Target, the YolD-like protein from Campylobacter: MKNDRAKIFSSFNPLSTLSKALREQERQASQKLEIDEAKAYENLEILSTLKPGDNISLTYHDGFDCIHLSGLTTQINLKLQKINIAKTEINFNDIYDITKNS

Starting antibody Fv, with heavy (HC) and light (LC) chains each numbered sequentially: VH: QVQLLQGGAGLLKPSETLSLTCAVYGGSLSNLVISWIRQPPGKGLEWIGEIKHDGSTNYNPSLESRISISVDTSKNQVFLRVRFVTAADTAVYFCSGALGRSGRLHILTIWGQGTMVTVSS VL: DIVMTQSPLSLPVTPGEPASISCRSSQSLGAEYTPGRLVWYLQKPGQAPHLLIYLGELLHSGVPGRFSGSGSGTDFTLKISRVEVEDVGVYYCMQTLQLPLTFGQGTKLEIK

Predicted structure:
């Protein structure tokens, strides 16, 4: 009974680390899929109020990477569902989150 | 996919209280603003009011004194009550949902099947 | 309350031909930099209304491309480039600028 302390500690650490990594990978994939519809309408509430010169912050997917961008809106086209911040053009469908900066 | 299922149907007498249920399936009330809309037979649509998941409401001023909209978030259900009904309240009643927590655009994307309510003498 | 007026109220159409429905509001539903706060619905016989177009011109997912919306200020138009038999029903515009939400009277599209 007194001599098995090493077993307890060794089994505790490796399983926790692997389980953590697996949950993190699943979370990333779920996160990308779960926020599409209701969040898209919440983002559209903001996007439909924007005009050139509004200061905004947004997070979007540029193909493989999640990018955070802040700056002044230079163009917005609701029909084409595109927004420009400086020289960056972003499709509405790629936006995860958007806020107006005060 | 989010669906709205309406409960109840009714033959009511004048002065009774109309009570209707709208249940949300495949999603959470926290992502919807629920409206009630009615349509008298062969006629157009009239917006009755709305409720958010936090229980806050907005009512059509034409009906405000007689209506109550409430929510039970634990059951994912919304309720409409209309007091002192008359023949003029005979209509199909729809619940409808705007996606998003605030629903400020009022884009009613999801509709229940409708409930026919008849108020007879 | 914002009054919404549709025309025509009855629209008989031959399949394959275009159709156009007008919706007029008693006050402007949008400004120079804001979209028109207007939605179009179709109510097929025996069904609840379903969304066609929002913010005056945006096509809802799954709606056929023969449908289009246009307009600004107080004047909005729904167009169907080639009417099909499944397009039969009552078309409603609804303003979303302010409460109470208000609908047009409806336009009944029929096959003649």
């Amino acid at each position: 009974m007194k001599n098995d302390r090493a077993k307890i500690f060794s089994s505790f650490n490796p399983l926790s680390t692997l389980s953590k990594a697996l949950r993190e990978q699943e979370r990333q994939a779920s996160q990308k899929l779960e926020i599409d519809e209701a969040k898209a309408y919440e983002n559209l509430e903001i996007l439909s109020t924007l005009k050139p010169g509004d200061n905004i912050s947004l997070t979007y997917h540029d193909g493989f990477d999640c990018i955070h961008l802040s700056g002044l809106t230079t163009q917005i086209n609701l029909k084409l569902q595109k927004i420009n911040i400086a020289k960056t053009e972003i499709n509405f469908n790629d936006i995860y989150d958007i806020t107006k900066n005060s | 996919q989010v669906q709205l299922l309406q409960g109840g149907a009714g033959l009511l007498k004048p002065s009774e209280t109309l009570s209707l249920t709208c249940a949300v399936y495949g999603g959470s009330l926290s992502n919807l603003v629920i409206s009630w809309i009615r349509q008298p037979p062969g006629k157009g649509l009239e917006w009755i009011g709305e409720i958010k998941h936090d229980g806050s409401t907005n009512y059509n001023p034409s009906l405000e004194s007689r209506i109550s909209i409430s929510v039970d978030t634990s059951k994912n259900q919304v309720f409409l009550r209309v007091r002192f009904v008359t023949a003029a309240d005979t209509a199909v009643y729809f619940c409808s949902g705007a996606l998003g927590r605030s629903g400020r655009l009022h884009i009613l994307t999801i509709w229940g099947q409708g409930t026919m309510v008849t108020v007879s003498s | 309350d914002i009054v919404m007026t549709q025309s025509p109220l009855s629209l008989p159409v031959t399949p394959g031909e275009p159709a156009s429905i007008s919706c007029r509001s008693s006050q402007s539903l949008g400004a120079e930099y804001t979209p028109g706060r207007l939605v179009w619905y179709l109510q097929k016989p025996g069904q609840a209304p379903h969304l066609l177009i929002y913010l005056g011109e945006l096509l809802h997912s799954g709606v056929p491309g023969r449908f289009s919306g246009s307009g600004s200020g107080t004047d909005f138009t729904l167009k169907i480039s080639r009417v099909e038999v499944e397009d039969v029903g009552v078309y409603y515009c609804m303003q979303t600028l302010q409460l109470p939400l208000t609908f047009g009277q409806g336009t009944k599209l029929e096959i003649k």

All structures and effects on binding here are computational predictions, not measurements.

## Mutant 1

What does HC Leu99→Phe/Arg104→Lys/Thr109→Val do? HC Leu99 rests against target Tyr41, HC Thr109 grazes it, and the HC Arg104 backbone hydrogen-bonds to target Glu45.

Result: Predicted affinity rises, and this becomes the template for subsequent changes. HC Phe99 spans target Glu37, Ala38 and Tyr41, HC Val109 meets that tyrosine, and HC Lys104 keeps the bond. Better nonpolar cover of the ring may help, though no change is isolated.

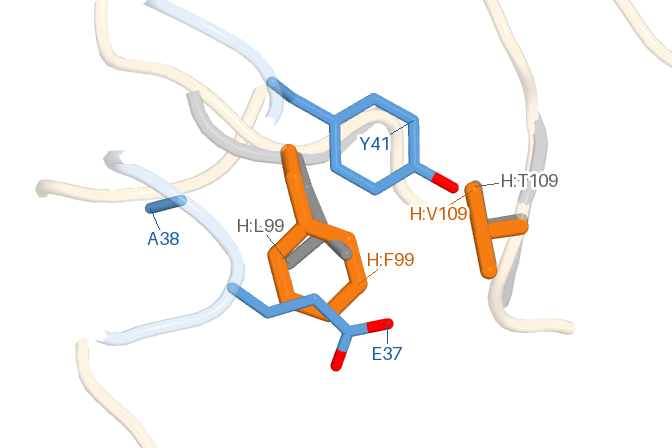
HC Leu99→Phe/Thr109→Val, with old side chains gray, new ones orange, and target Glu37, Ala38 and Tyr41 blue. The close-ups each come from a single predicted structure, whose polar contacts are dashed; a bond that most other predictions lack is treated as absent in the text.

## Mutant 2

How does HC Asn31→Leu/Arg101→Asn/Ile107→Leu fare? The original residues contact target Ala38, Glu42 and Tyr41, respectively.

Result: It ranks far worse. The complex cannot be modelled reliably, leaving the cause open.

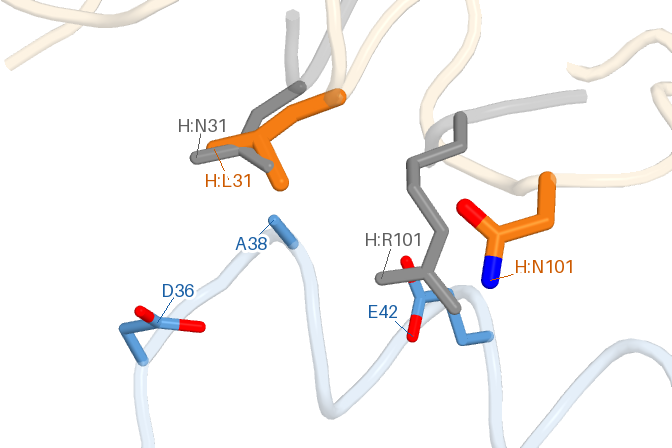
HC Asn31→Leu/Arg101→Asn near target Asp36, Ala38 and Glu42.

## Mutant 3

What about HC Arg101→Val alone? The arginine's backbone hydrogen-bonds to target Glu42.

Result: Predicted affinity holds about level, and the template stays. The binder shifts, and HC Val101 bonds to target Glu45 instead. Bonding through the backbone probably makes this side chain replaceable.

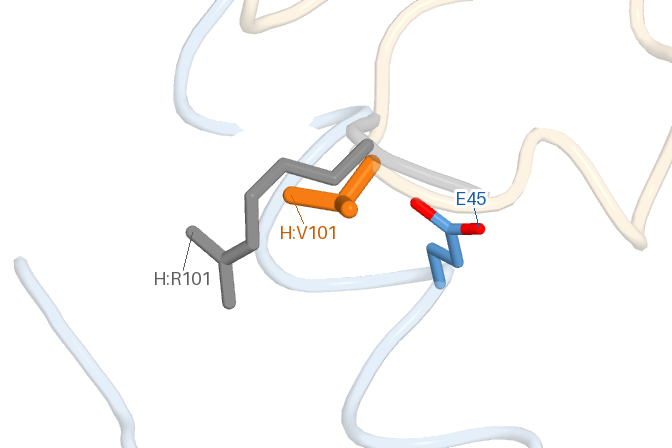
HC Arg101→Val near target Glu45, with the old binder overlaid on the new pose.

## Mutant 4

What follows from HC Leu105→Asn with LC Pro35→Phe/Leu58→Tyr? HC Leu105 touches target Leu44 and Glu45, LC Pro35 target Ser48 and Leu78, and LC Leu58 target Lys79.

Result: Predicted affinity falls steeply, and the binder's placement is uncertain. Putting a polar amide beside target Leu44 is one possible cost.

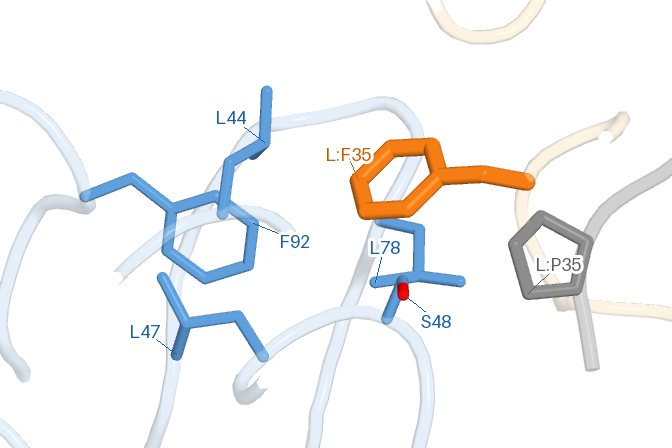
LC Pro35→Phe near target Leu44, Leu47, Ser48, Leu78 and Phe92.

## Mutant 5

How does HC Leu105→Ala with LC Leu55→Phe/Glu57→Ser/Leu58→Ile compare? The first two positions lie against target Leu44, the others against target Lys79.

Result: This mutant ranks far worse, with no dependable structure. Shrinking one leucine and enlarging another may spoil the fit around target Leu44.

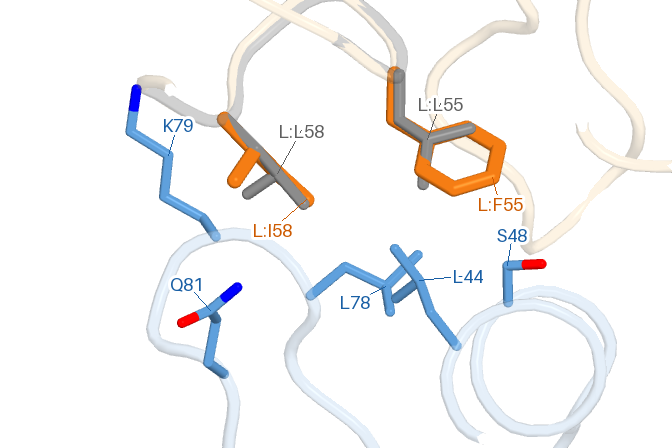
LC Leu55→Phe/Leu58→Ile overlaid on the template's pose, near target Leu44, Ser48, Leu78, Lys79 and Gln81.

## Mutant 6

Does LC Glu57→Leu matter? This CDR-L2 glutamate leans on target Lys79.

Result: The ranking is essentially unchanged, so the glutamate stays. Leucine reaches target Leu78 too, while LC Leu58 trades target Lys79 for Gln81. The negative charge appears dispensable.

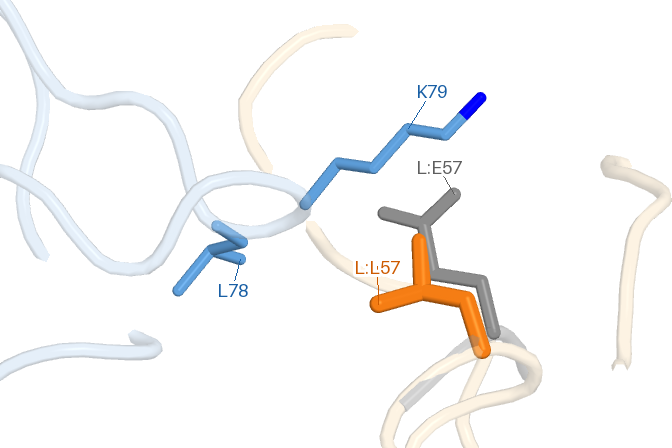
LC Glu57→Leu near target Leu78 and Lys79.

## Mutant 7

What happens with HC Phe99→Leu/Ile107→Met and LC Tyr54→Val/Leu58→Ile? Both HC residues touch target Tyr41, framework LC Tyr54 touches target Leu44, and LC Leu58 target Lys79.

Result: Predicted affinity falls sharply. The HC replacements keep their partners and LC Ile58 meets target Leu78 and Gln81, but LC Val54 only skims the target helix. Losing the tyrosine's broad ring may contribute.

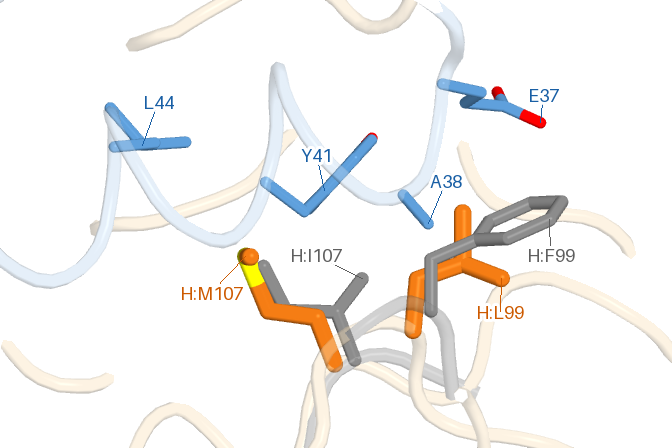
HC Phe99→Leu/Ile107→Met near target Glu37, Ala38, Tyr41 and Leu44.

## Mutant 8

What does HC Leu105→Phe do by itself? This CDR-H3 leucine sits against target Leu44 and Glu45.

Result: It ranks worse. The ring adds target Tyr41, but neighbouring HC Lys104 loses its packing and backbone bond with target Glu45. The extra bulk seems to disturb the loop's fit.

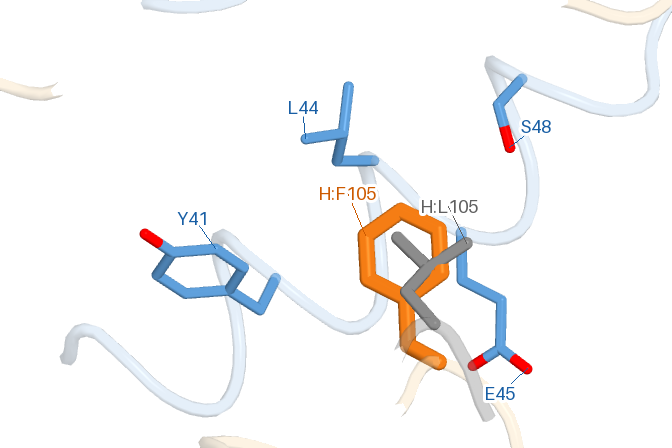
HC Leu105→Phe near target Tyr41, Leu44, Glu45 and Ser48.

## Mutant 9

Where does HC Gly103→Tyr/Ile107→Leu with LC Pro35→Arg rank? The glycine brushes target Glu45, the isoleucine meets target Tyr41, and the proline target Ser48 and Leu78.

Result: Far worse than the template, with no trustworthy complex. Glycine and proline both shape loops, so replacing them may distort the binding surface.

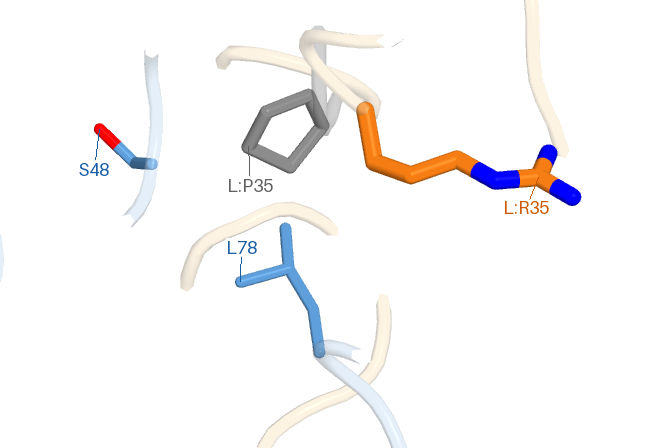
LC Pro35→Arg near target Ser48 and Leu78.

## Mutant 10

What is the effect of LC Gly30→Ser? This CDR-L1 glycine has no consistent target contact.

Result: The mutant ranks better and becomes the template. Serine makes no lasting contact either, but the binder shifts: the HC Arg101 backbone switches from target Glu42 to Glu45, and HC Gly103 bonds there too. Serine may act indirectly by restricting its loop, though the contacts do not establish how.

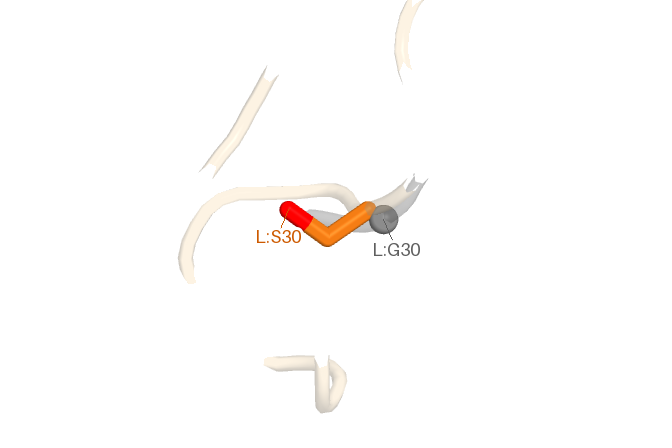
LC Gly30→Ser, with the old binder overlaid on the new pose and no target residue close enough to draw.

## Mutant 11

How does HC Asn31→Phe with LC Thr34→Asp/Leu55→Thr perform? HC Asn31 now touches target Glu42, while LC Thr34 grazes target Lys79, and LC Leu55 target Leu44 and Gln81.

Result: Predicted affinity falls greatly, despite a new salt bridge between LC Glu57 and target Lys79. HC Phe31 keeps its partner, but LC Thr55 disengages and HC Leu105 leaves target Ser48. Looser packing against the helix may be responsible.

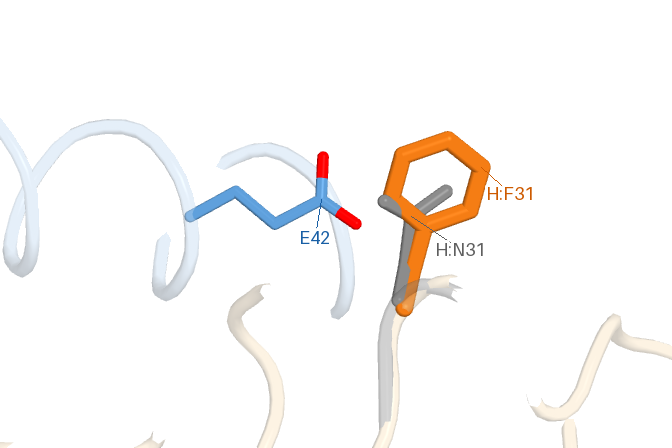
HC Asn31→Phe near target Glu42.

## Mutant 12

What comes of HC Ser102→Asp with LC Tyr33→Leu/Tyr54→Ser? HC Ser102 hydrogen-bonds to target Glu45, LC Tyr33 skims target Lys79, and LC Tyr54 covers target Tyr41 and Leu44.

Result: It ranks worse. In a shifted pose, LC Leu33 finds target Leu50 and Lys51, but HC Asp102 and LC Ser54 lose contact, as do the backbone bonds from HC Arg101 and Gly103 to target Glu45. Aspartate plausibly repels that glutamate, and the missing LC Tyr54 ring may also count.

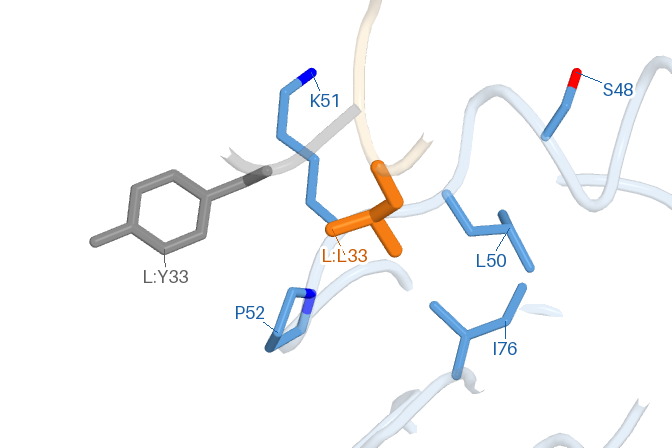
LC Tyr33→Leu near target Ser48, Leu50, Lys51, Pro52 and Ile76, with the old binder overlaid on the new pose.

## Mutant 13

What about HC Arg101→Lys/Lys104→Arg/His106→Gly with LC Gly56→Ala? The first two bond to target Glu45 through their backbones, and the others lack persistent target contacts.

Result: Predicted affinity rises, making this the template. Both bonds survive, and HC Arg104 also hydrogen-bonds to target Ser48 and lies against Glu45 and Thr49. Its guanidinium offers more donors than lysine's amine, which may help, although the other changes could reshape the loops.

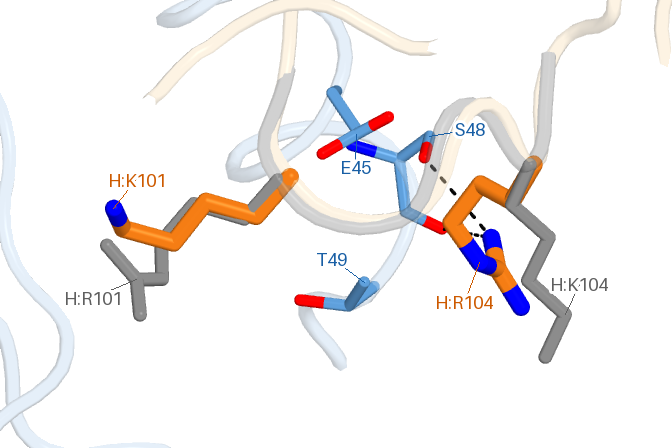
HC Arg101→Lys/Lys104→Arg near target Glu45, Ser48 and Thr49.

## Mutant 14

How does HC Phe99→Met with LC Glu57→Thr/His60→Val turn out? HC Phe99 covers target Ala38 and Tyr41, LC Glu57 brushes target Lys79, and LC His60 hydrogen-bonds to target Glu37 and Tyr41.

Result: The ranking is far worse, and no clear binding arrangement emerges. Valine's side chain cannot supply histidine's hydrogen bonds, one plausible cause.

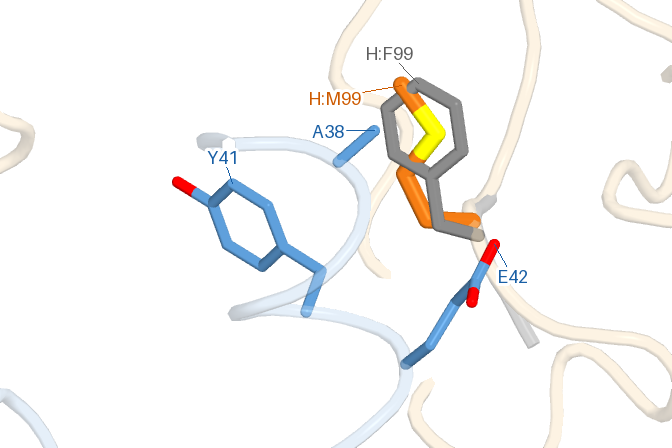
HC Phe99→Met near target Ala38, Tyr41 and Glu42.

## Mutant 15

What does HC Gly100→Met/Lys101→Thr with LC Pro35→Asn bring? The glycine grazes target Glu42 and Glu45, the lysine's backbone bonds to the latter, and the proline touches target Leu78.

Result: A large fall in predicted affinity follows. The binder shifts, with HC Thr101 hydrogen-bonding to target Glu45 while HC Ser102 loses its bonds there. LC Asn35 keeps its partner. HC Met100 finds no stable contact and may bend CDR-H3 unfavorably.

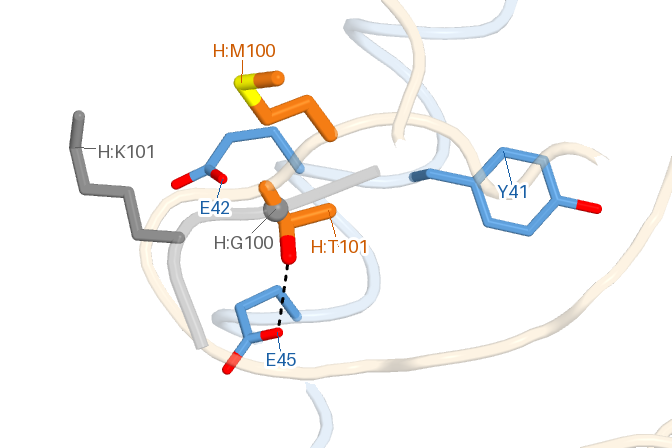
HC Gly100→Met/Lys101→Thr near target Tyr41, Glu42 and Glu45.

## What the predictions favor

Mutant 13 is the best overall and ranks far better than the start. It carries HC Leu99→Phe/Arg101→Lys/His106→Gly/Thr109→Val and LC Gly30→Ser/Gly56→Ala, with HC Arg104 restored.

Final sequence: VH: QVQLLQGGAGLLKPSETLSLTCAVYGGSLSNLVISWIRQPPGKGLEWIGEIKHDGSTNYNPSLESRISISVDTSKNQVFLRVRFVTAADTAVYFCSGAFGKSGRLGILVIWGQGTMVTVSS VL: DIVMTQSPLSLPVTPGEPASISCRSSQSLSAEYTPGRLVWYLQKPGQAPHLLIYLAELLHSGVPGRFSGSGSGTDFTLKISRVEVEDVGVYYCMQTLQLPLTFGQGTKLEIK

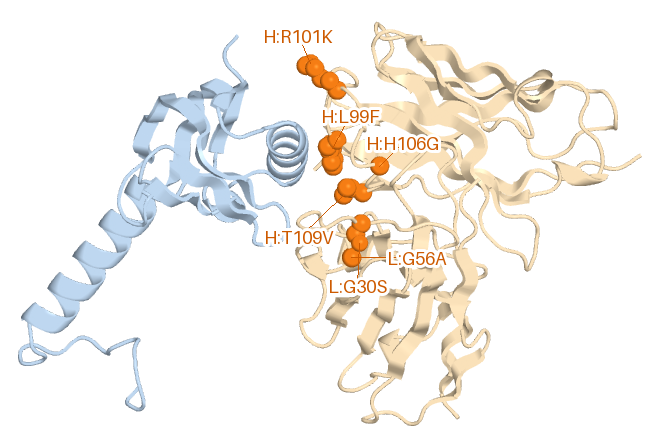
The final complex, with the target pale blue, the binder pale orange and side chains differing from the start as orange spheres.

The predictions favor a binder that grips the target's helical stretch from Glu37 to Thr49. Target Tyr41 and Leu44 suit aromatic and aliphatic cover, supplied by HC Phe99, Leu105, Ile107 and Val109 and by LC Tyr54. Target Glu45 suits hydrogen-bond donors, here the backbone of HC 101–104 and the HC Ser102 hydroxyl. At either end, polar side chains extend the grip: HC Arg104 bonds to target Ser48, and LC His60 and Ser61 to target Glu37. Away from the interface, serine is preferred to glycine at LC 30.

HC 101 tolerates valine and LC 57 leucine, but phenylalanine at HC 105 is disfavored. Less certainly, since the evidence comes from combined changes, the predictions argue against an acidic residue facing target Glu45, smaller side chains at LC 54 or HC 105, and replacing HC Gly100, HC Gly103, LC Pro35 or LC His60.